Nanobody mutations against an SCP2 domain-containing protein

The target is an SCP2 domain-containing protein from Bacillota: MTFQEYFQQVKDRFMGADISNVADPTRIQINITGEAAGTFYVEIKGGKLSIEPYDYHDRDVEITISDQNFWKIVEKKLDPVAAFTFGKLKAQGDLGKALELKKLLK

The starting nanobody, numbered sequentially, is: QWQLVESGGGLVQAGGSLRLSCTASGFTSPIYAMGWYRQTAGNEREWVAFILDDGDTDYADSVKGRFTISRDNAKNTVYLQMNSLKPEDTAVYYCATLVSENGIAVAYWGQGTPVTVSS

The predicted pose of the binder on its target:
Amino acid sequence: MTFQEYFQQVKDRFMGADISNVADPTRIQINITGEAAGTFYVEIKGGKLSIEPYDYHDRDVEITISDQNFWKIVEKKLDPVAAFTFGKLKAQGDLGKALELKKLLK
Amino acid sequence: QWQLVESGGGLVQAGGSLRLSCTASGFTSPIYAMGWYRQTAGNEREWVAFILDDGDTDYADSVKGRFTISRDNAKNTVYLQMNSLKPEDTAVYYCATLVSENGIAVAYWGQGTPVTVSS
């Protein structure tokens, strides 16, 4: 699976998410490793959700995770906090903002 | 120096209850989450429950409805109330913290407290 195909599936899964309980602003850079490697950002700002396959220099936090493990988080088969604790998910920056991602995966 | 001190483990009959405690002290960086893992002989550690600094909780499917995690903020202590225990819950239970050090997520582990559930 290419990054473009992978990213589109991720974006489709997050489309229509309820962002009312997500801290505003929240700016997360997501670095995917593995076969579908690439980067994208998730932004909640001004009550709007933006997901684009670009580097976001003004991010609150940058996370790094394999394509397989991120998809397990999306599918609720791997808890994000457990992923951090096991070293499967790495974060640099504002950890509180990284954990806002969990709210988008209802 | 930081410490994570677990207590409350022991031997209990199936259907019984135990309450585990974990007190965090000496951390100079913010703690974002505290939680419990468990490990049986010959297996990898598995996640049991977490509580976040905002009070949000989550549980592994195998323990939902039986285990409750809670926190006493004044004592920097988390509790795991384990009800309706089964022999399959027999394990060493570890407390863990997720801490931000220089903007990097780092996990710290307790020494573990053994729990045995007899049939």

All structures and outcomes here are computed, so each verdict rests on a predicted interface rather than a measured affinity.

Mutating nanobody Ala107 to Gln, in CDR3, is predicted to diminish binding sharply. The alanine rests against target Thr85, and with glutamine no reliable complex emerges, perhaps because there is little room beyond a methyl group. The starting design remains the reference, the one to build on and beat.

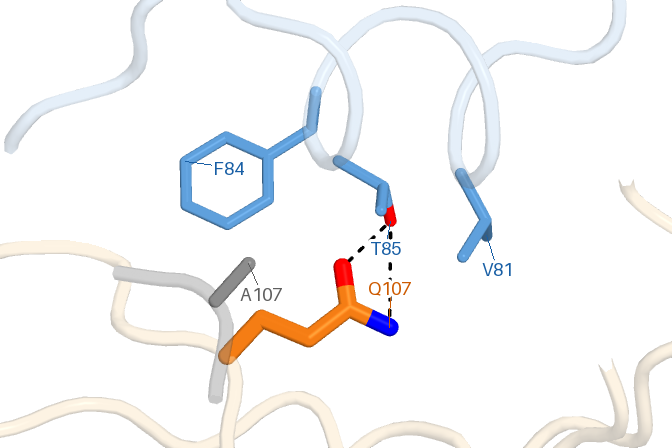
Ala107 to Gln beside target Val81, Phe84 and Thr85, with the old side chain gray, the new one orange and target residues blue. Each close-up shows one of several predicted models, with close polar atoms joined by dashes; a bond that most other predictions lack is treated as absent in the text.

Combining Val99 to Leu, Ser100 to Ile and Ala105 to Trp is also predicted to diminish binding greatly. In the reference, all three CDR3 residues reach target Leu95, Val99 only faintly, and Ala105 also meets target Phe84 and makes a backbone hydrogen bond with Ala91. The variant has no dependable pose. Crowding is plausible, but no single mutation can be blamed.

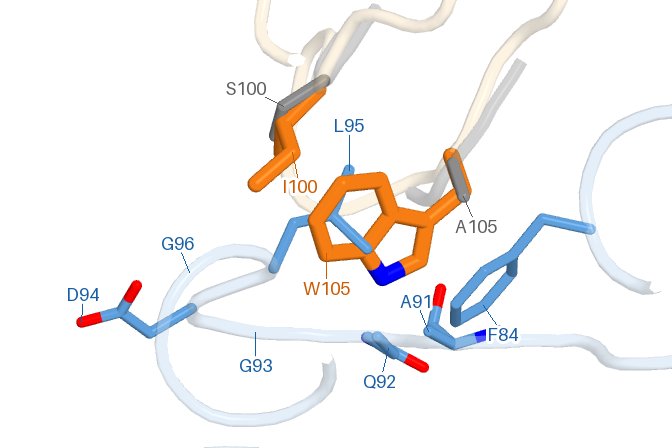
Ala105 to Trp and Ser100 to Ile, overlaid on the reference pose near target Phe84, Ala91 and Leu95.

Ser100 to Thr leaves predicted binding about the same. Serine lies against target Leu95, whereas threonine only brushes Leu95 and Gly93. The extra methyl seems tolerated without being useful, and the reference keeps serine.

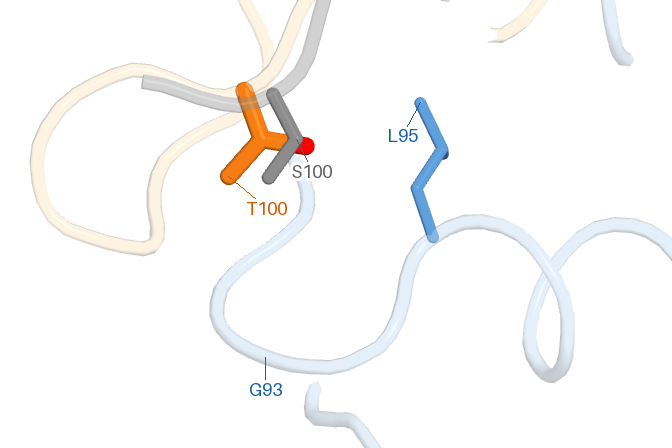
Ser100 to Thr beside target Gly93 and Leu95.

A variant with Ser29 to Phe, Pro30 to Arg and Asp58 to Ser is predicted to diminish binding severely. The two CDR1 positions have no consistent target contact, while Asp58 in CDR2 forms a salt bridge with target Lys102, despite sitting near target Asp79. Removing that bridge may be why the variant cannot be placed convincingly, though a reshaped CDR1 could also contribute.

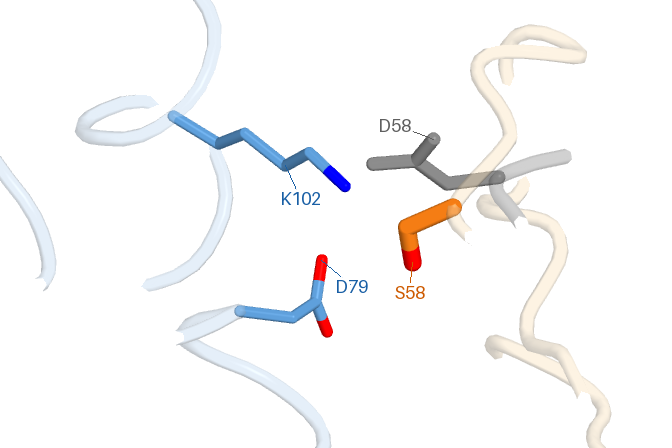
Asp58 to Ser beside target Asp79 and Lys102.

Ile104 to Glu, in CDR3, is predicted to boost binding. Either residue merely grazes target Ala91 and Gln92, but the backbones of nanobody Asn102 and Gly103 gain hydrogen bonds to Gln92. The benefit therefore looks indirect, arising from how the loop sits. This variant becomes the reference.

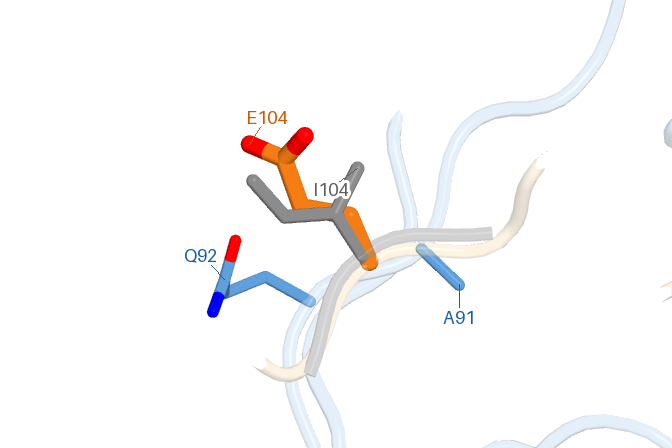
Ile104 to Glu beside target Ala91 and Gln92.

Changing Glu104 to Met is predicted to diminish binding. The faint contacts with target Ala91 and Gln92 persist, but the loop's newly gained hydrogen bonds disappear, supporting the idea that they help in this setting. Glu104 stays.

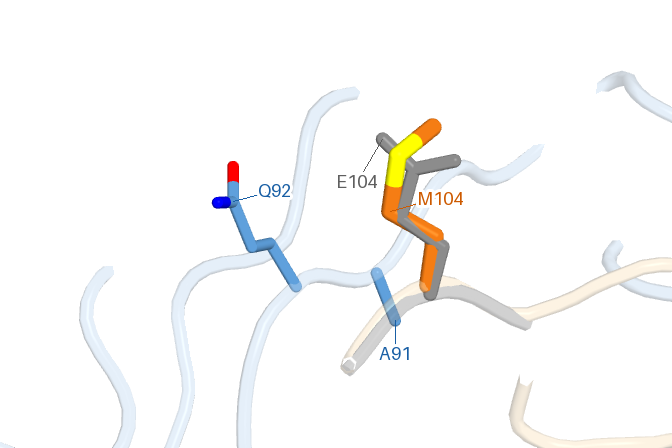
Glu104 to Met beside target Ala91 and Gln92.

Together, Leu98 to Arg, Ser100 to Thr and Glu104 to Met are predicted to diminish binding greatly. Leu98 in CDR3 lies against target Phe84 and Leu95, a greasy setting for a charge, and the variant finds no settled pose. Arginine is the main suspect, since the other mutations had milder or neutral outcomes alone.

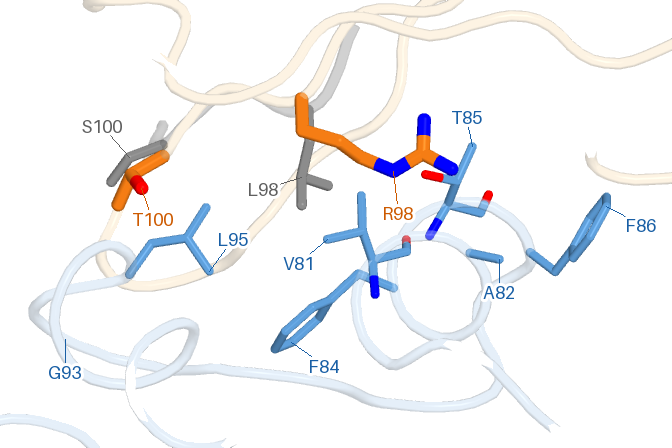
Leu98 to Arg and Ser100 to Thr, overlaid on the reference pose near target Phe84, Thr85 and Leu95.

The combination of Phe50 to Ala, Glu104 to Tyr and Ala105 to Leu is predicted to boost binding strongly. In CDR2, Phe50 touches target Asp79, Val81 and Lys102, while alanine keeps only Val81. Nanobody Ala33 and Leu98 now reach that valine too, and nanobody Asp54 gains a salt bridge to target Lys103, as though removing the ring lets the surfaces settle closer.

In CDR3, Tyr104 lies against target Gln92 and hydrogen bonds to it, while Leu105 brings a larger hydrophobic group to target Phe84 and Leu95. The loop gives up its backbone bonds to target Ala91 and Gln92, and Leu98 leaves target Leu95. Credit belongs to the set, and all three mutations enter the new reference.

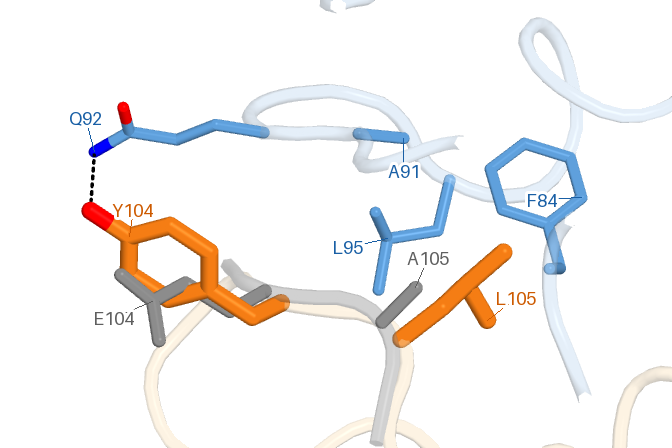
Ala105 to Leu and Glu104 to Tyr beside target Phe84, Ala91, Gln92 and Leu95.

Introducing Ala33 to Ile, Asp58 to Lys and Ser100 to Met is predicted to diminish binding sharply, leaving no credible pose. Isoleucine could crowd the contact between CDR1 and target Val81, and lysine replaces a salt bridge to target Lys102 with likely repulsion. Ser100 only skims target Leu95. The three effects cannot be separated.

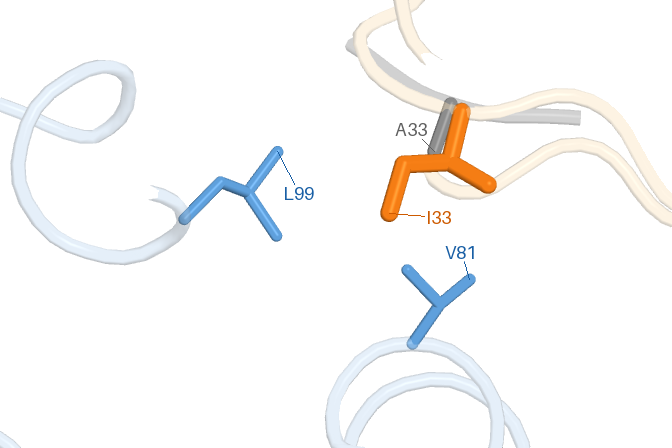
Ala33 to Ile, overlaid on the reference pose near target Val81 and Leu99.

With Tyr104 to Ile, predicted binding is essentially unchanged. The packing and hydrogen bond with target Gln92 give way to glancing contacts with target Ala91 and Leu95. Tyrosine's interactions thus appear dispensable here, although the reference retains it.

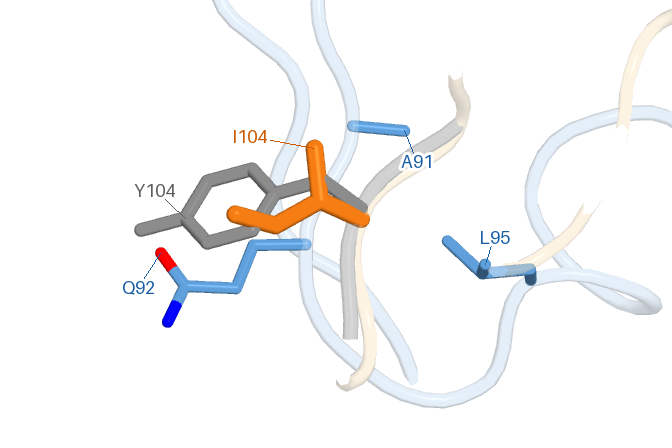
Tyr104 to Ile beside target Ala91, Gln92 and Leu95.

Ala107 to Leu is predicted to diminish binding severely. As with glutamine, replacing the methyl against target Thr85 yields no reliable complex. When polar and hydrophobic replacements fail alike, size is the likelier cause.

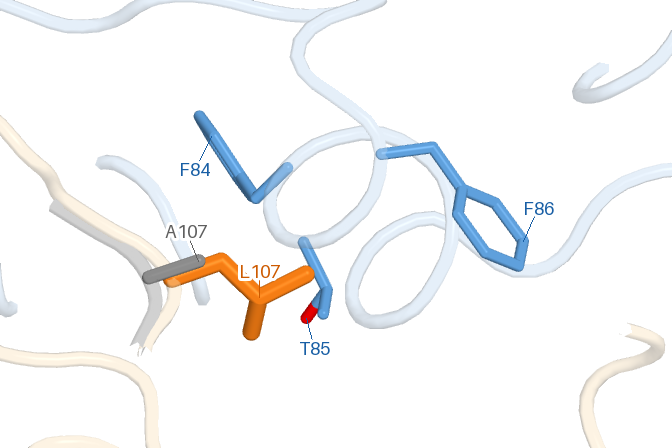
Ala107 to Leu, overlaid on the reference pose near target Phe84, Thr85 and Phe86.

A variant carrying Ala50 to Phe, Tyr104 to Ile and Leu105 to Gly is predicted to diminish binding greatly. Glycine recovers the backbone bond to target Ala91 but has no side chain to cover Phe84 and Leu95. Phe50 still meets target Val81, while nanobody Ala33 and Leu98 lose it and Asp54 loses target Lys103. Since Ile104 alone is neutral, position 50, position 105 or both probably account for the drop.

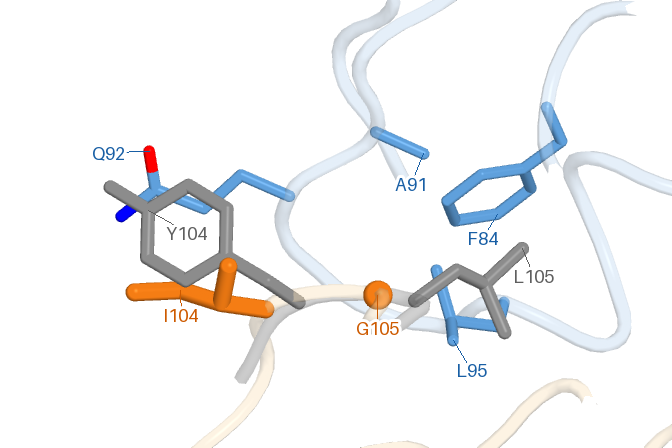
Leu105 to Gly and Tyr104 to Ile beside target Phe84, Ala91, Gln92 and Leu95.

Asp56 to Met, Ala96 to Asn and Tyr104 to Phe are jointly predicted to diminish binding. In CDR2, Met56 trades a salt bridge with target Lys106 for packing along Lys102, Lys103 and Lys106, and nanobody Asp58 picks up the bridge. Asn96 hydrogen bonds to target Thr85, while Phe104 loses target Gln92. Nanobody Ala33 and Leu98 come off target Val81, and nanobody Asp54 approaches the like charge of target Glu100. These costs may outweigh the new contacts, though no mutation is isolated.

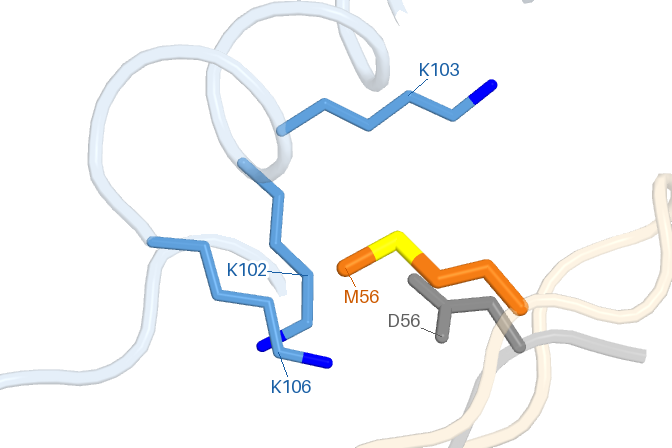
Asp56 to Met beside target Lys102, Lys103 and Lys106.

On its own, Leu98 to Arg is predicted to diminish binding sharply. Leucine now nestles among target Val81, Phe84 and Thr85, and arginine leaves the complex without a trustworthy pose. A long, charged side chain presumably cannot be buried in this largely nonpolar patch.

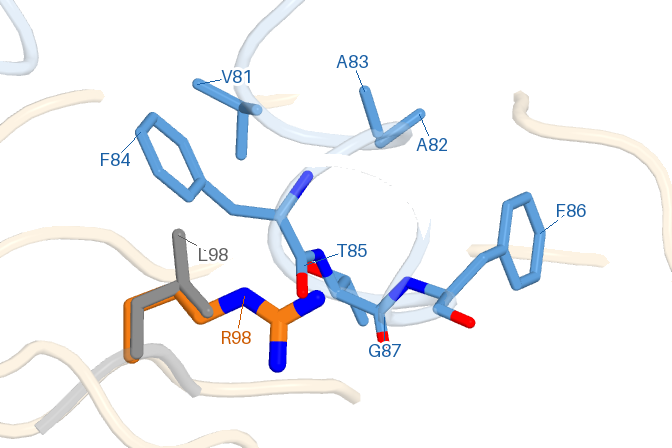
Leu98 to Arg, overlaid on the reference pose near target Val81, Phe84 and Thr85.

Mutating Ala96 to Leu is predicted to diminish binding greatly. This alanine at the base of CDR3 hardly reaches target Thr85, yet the variant cannot be placed with confidence. So slight a contact does not explain the result, though the branched side chain might disturb its neighbours.

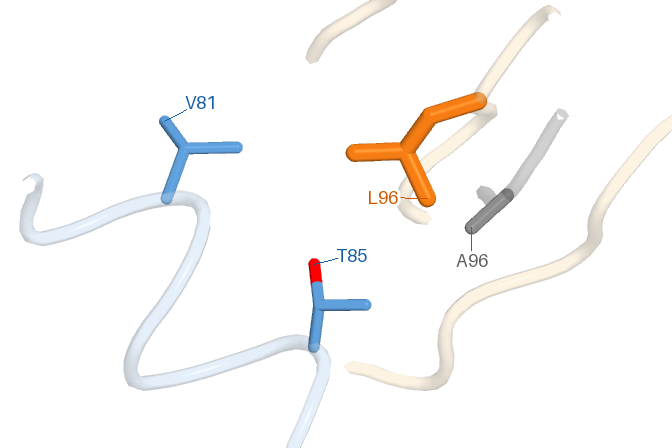
Ala96 to Leu beside target Val81 and Thr85.

Leu98 to Asn is predicted to diminish binding, though less than arginine does. Asparagine hydrogen bonds to target Thr85 but surrenders leucine's packing against Val81, Phe84 and Thr85. Nanobody Ala33 also loses target Val81, and Asp54 nears target Glu100. A backbone bond from Leu105 to target Ala91 and contact between Asp56 and target Lys103 apparently cannot replace the hydrophobic burial. Leu98 stays.

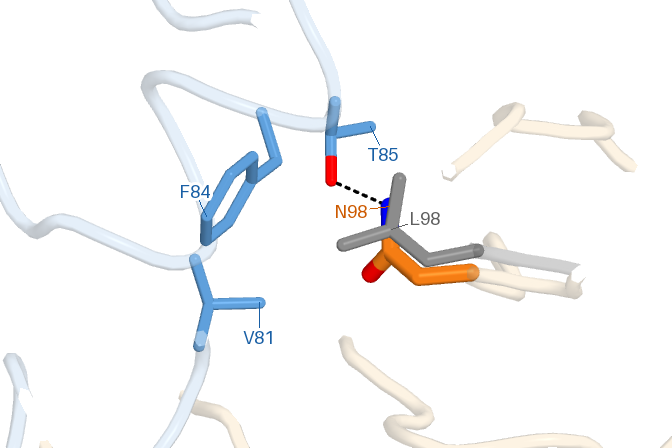
Leu98 to Asn beside target Val81, Phe84 and Thr85.

The best design overall differs from the start by Phe50 to Ala, Ile104 to Tyr and Ala105 to Leu. It is predicted to bind far better, with moderate confidence in the modelled interface.

Its sequence is: QWQLVESGGGLVQAGGSLRLSCTASGFTSPIYAMGWYRQTAGNEREWVAAILDDGDTDYADSVKGRFTISRDNAKNTVYLQMNSLKPEDTAVYYCATLVSENGYLVAYWGQGTPVTVSS

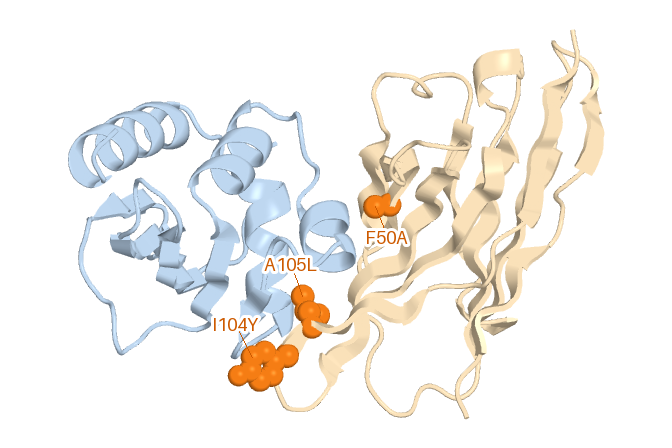
The final complex, with the target pale blue, the nanobody pale orange and side chains that differ from the start as orange spheres.

The predictions favor hydrophobic coverage of the target's helical patch at Val81, Phe84, Thr85, Phe86 and Leu95. Nanobody Leu98 has the clearest support, while a small residue at 50 and leucine at 105 are favored in combination. Framework Tyr37, Arg45, Trp47 and Trp109, with Tyr32 and Leu52 in the loops, extend the footprint but are untested. Nanobody Asp54, Asp56 and Asp58 pair with target Lys103, Lys106 and Lys102, suggesting that CDR2 should stay acidic. Position 104 depends on context, accepting tyrosine or isoleucine in the final design.

The predictions also favor keeping nanobody positions 96 and 107 small, and possibly 33 as well. They argue against adding bulk there, and against trading hydrophobic packing at 98 for a charge or a hydrogen bond.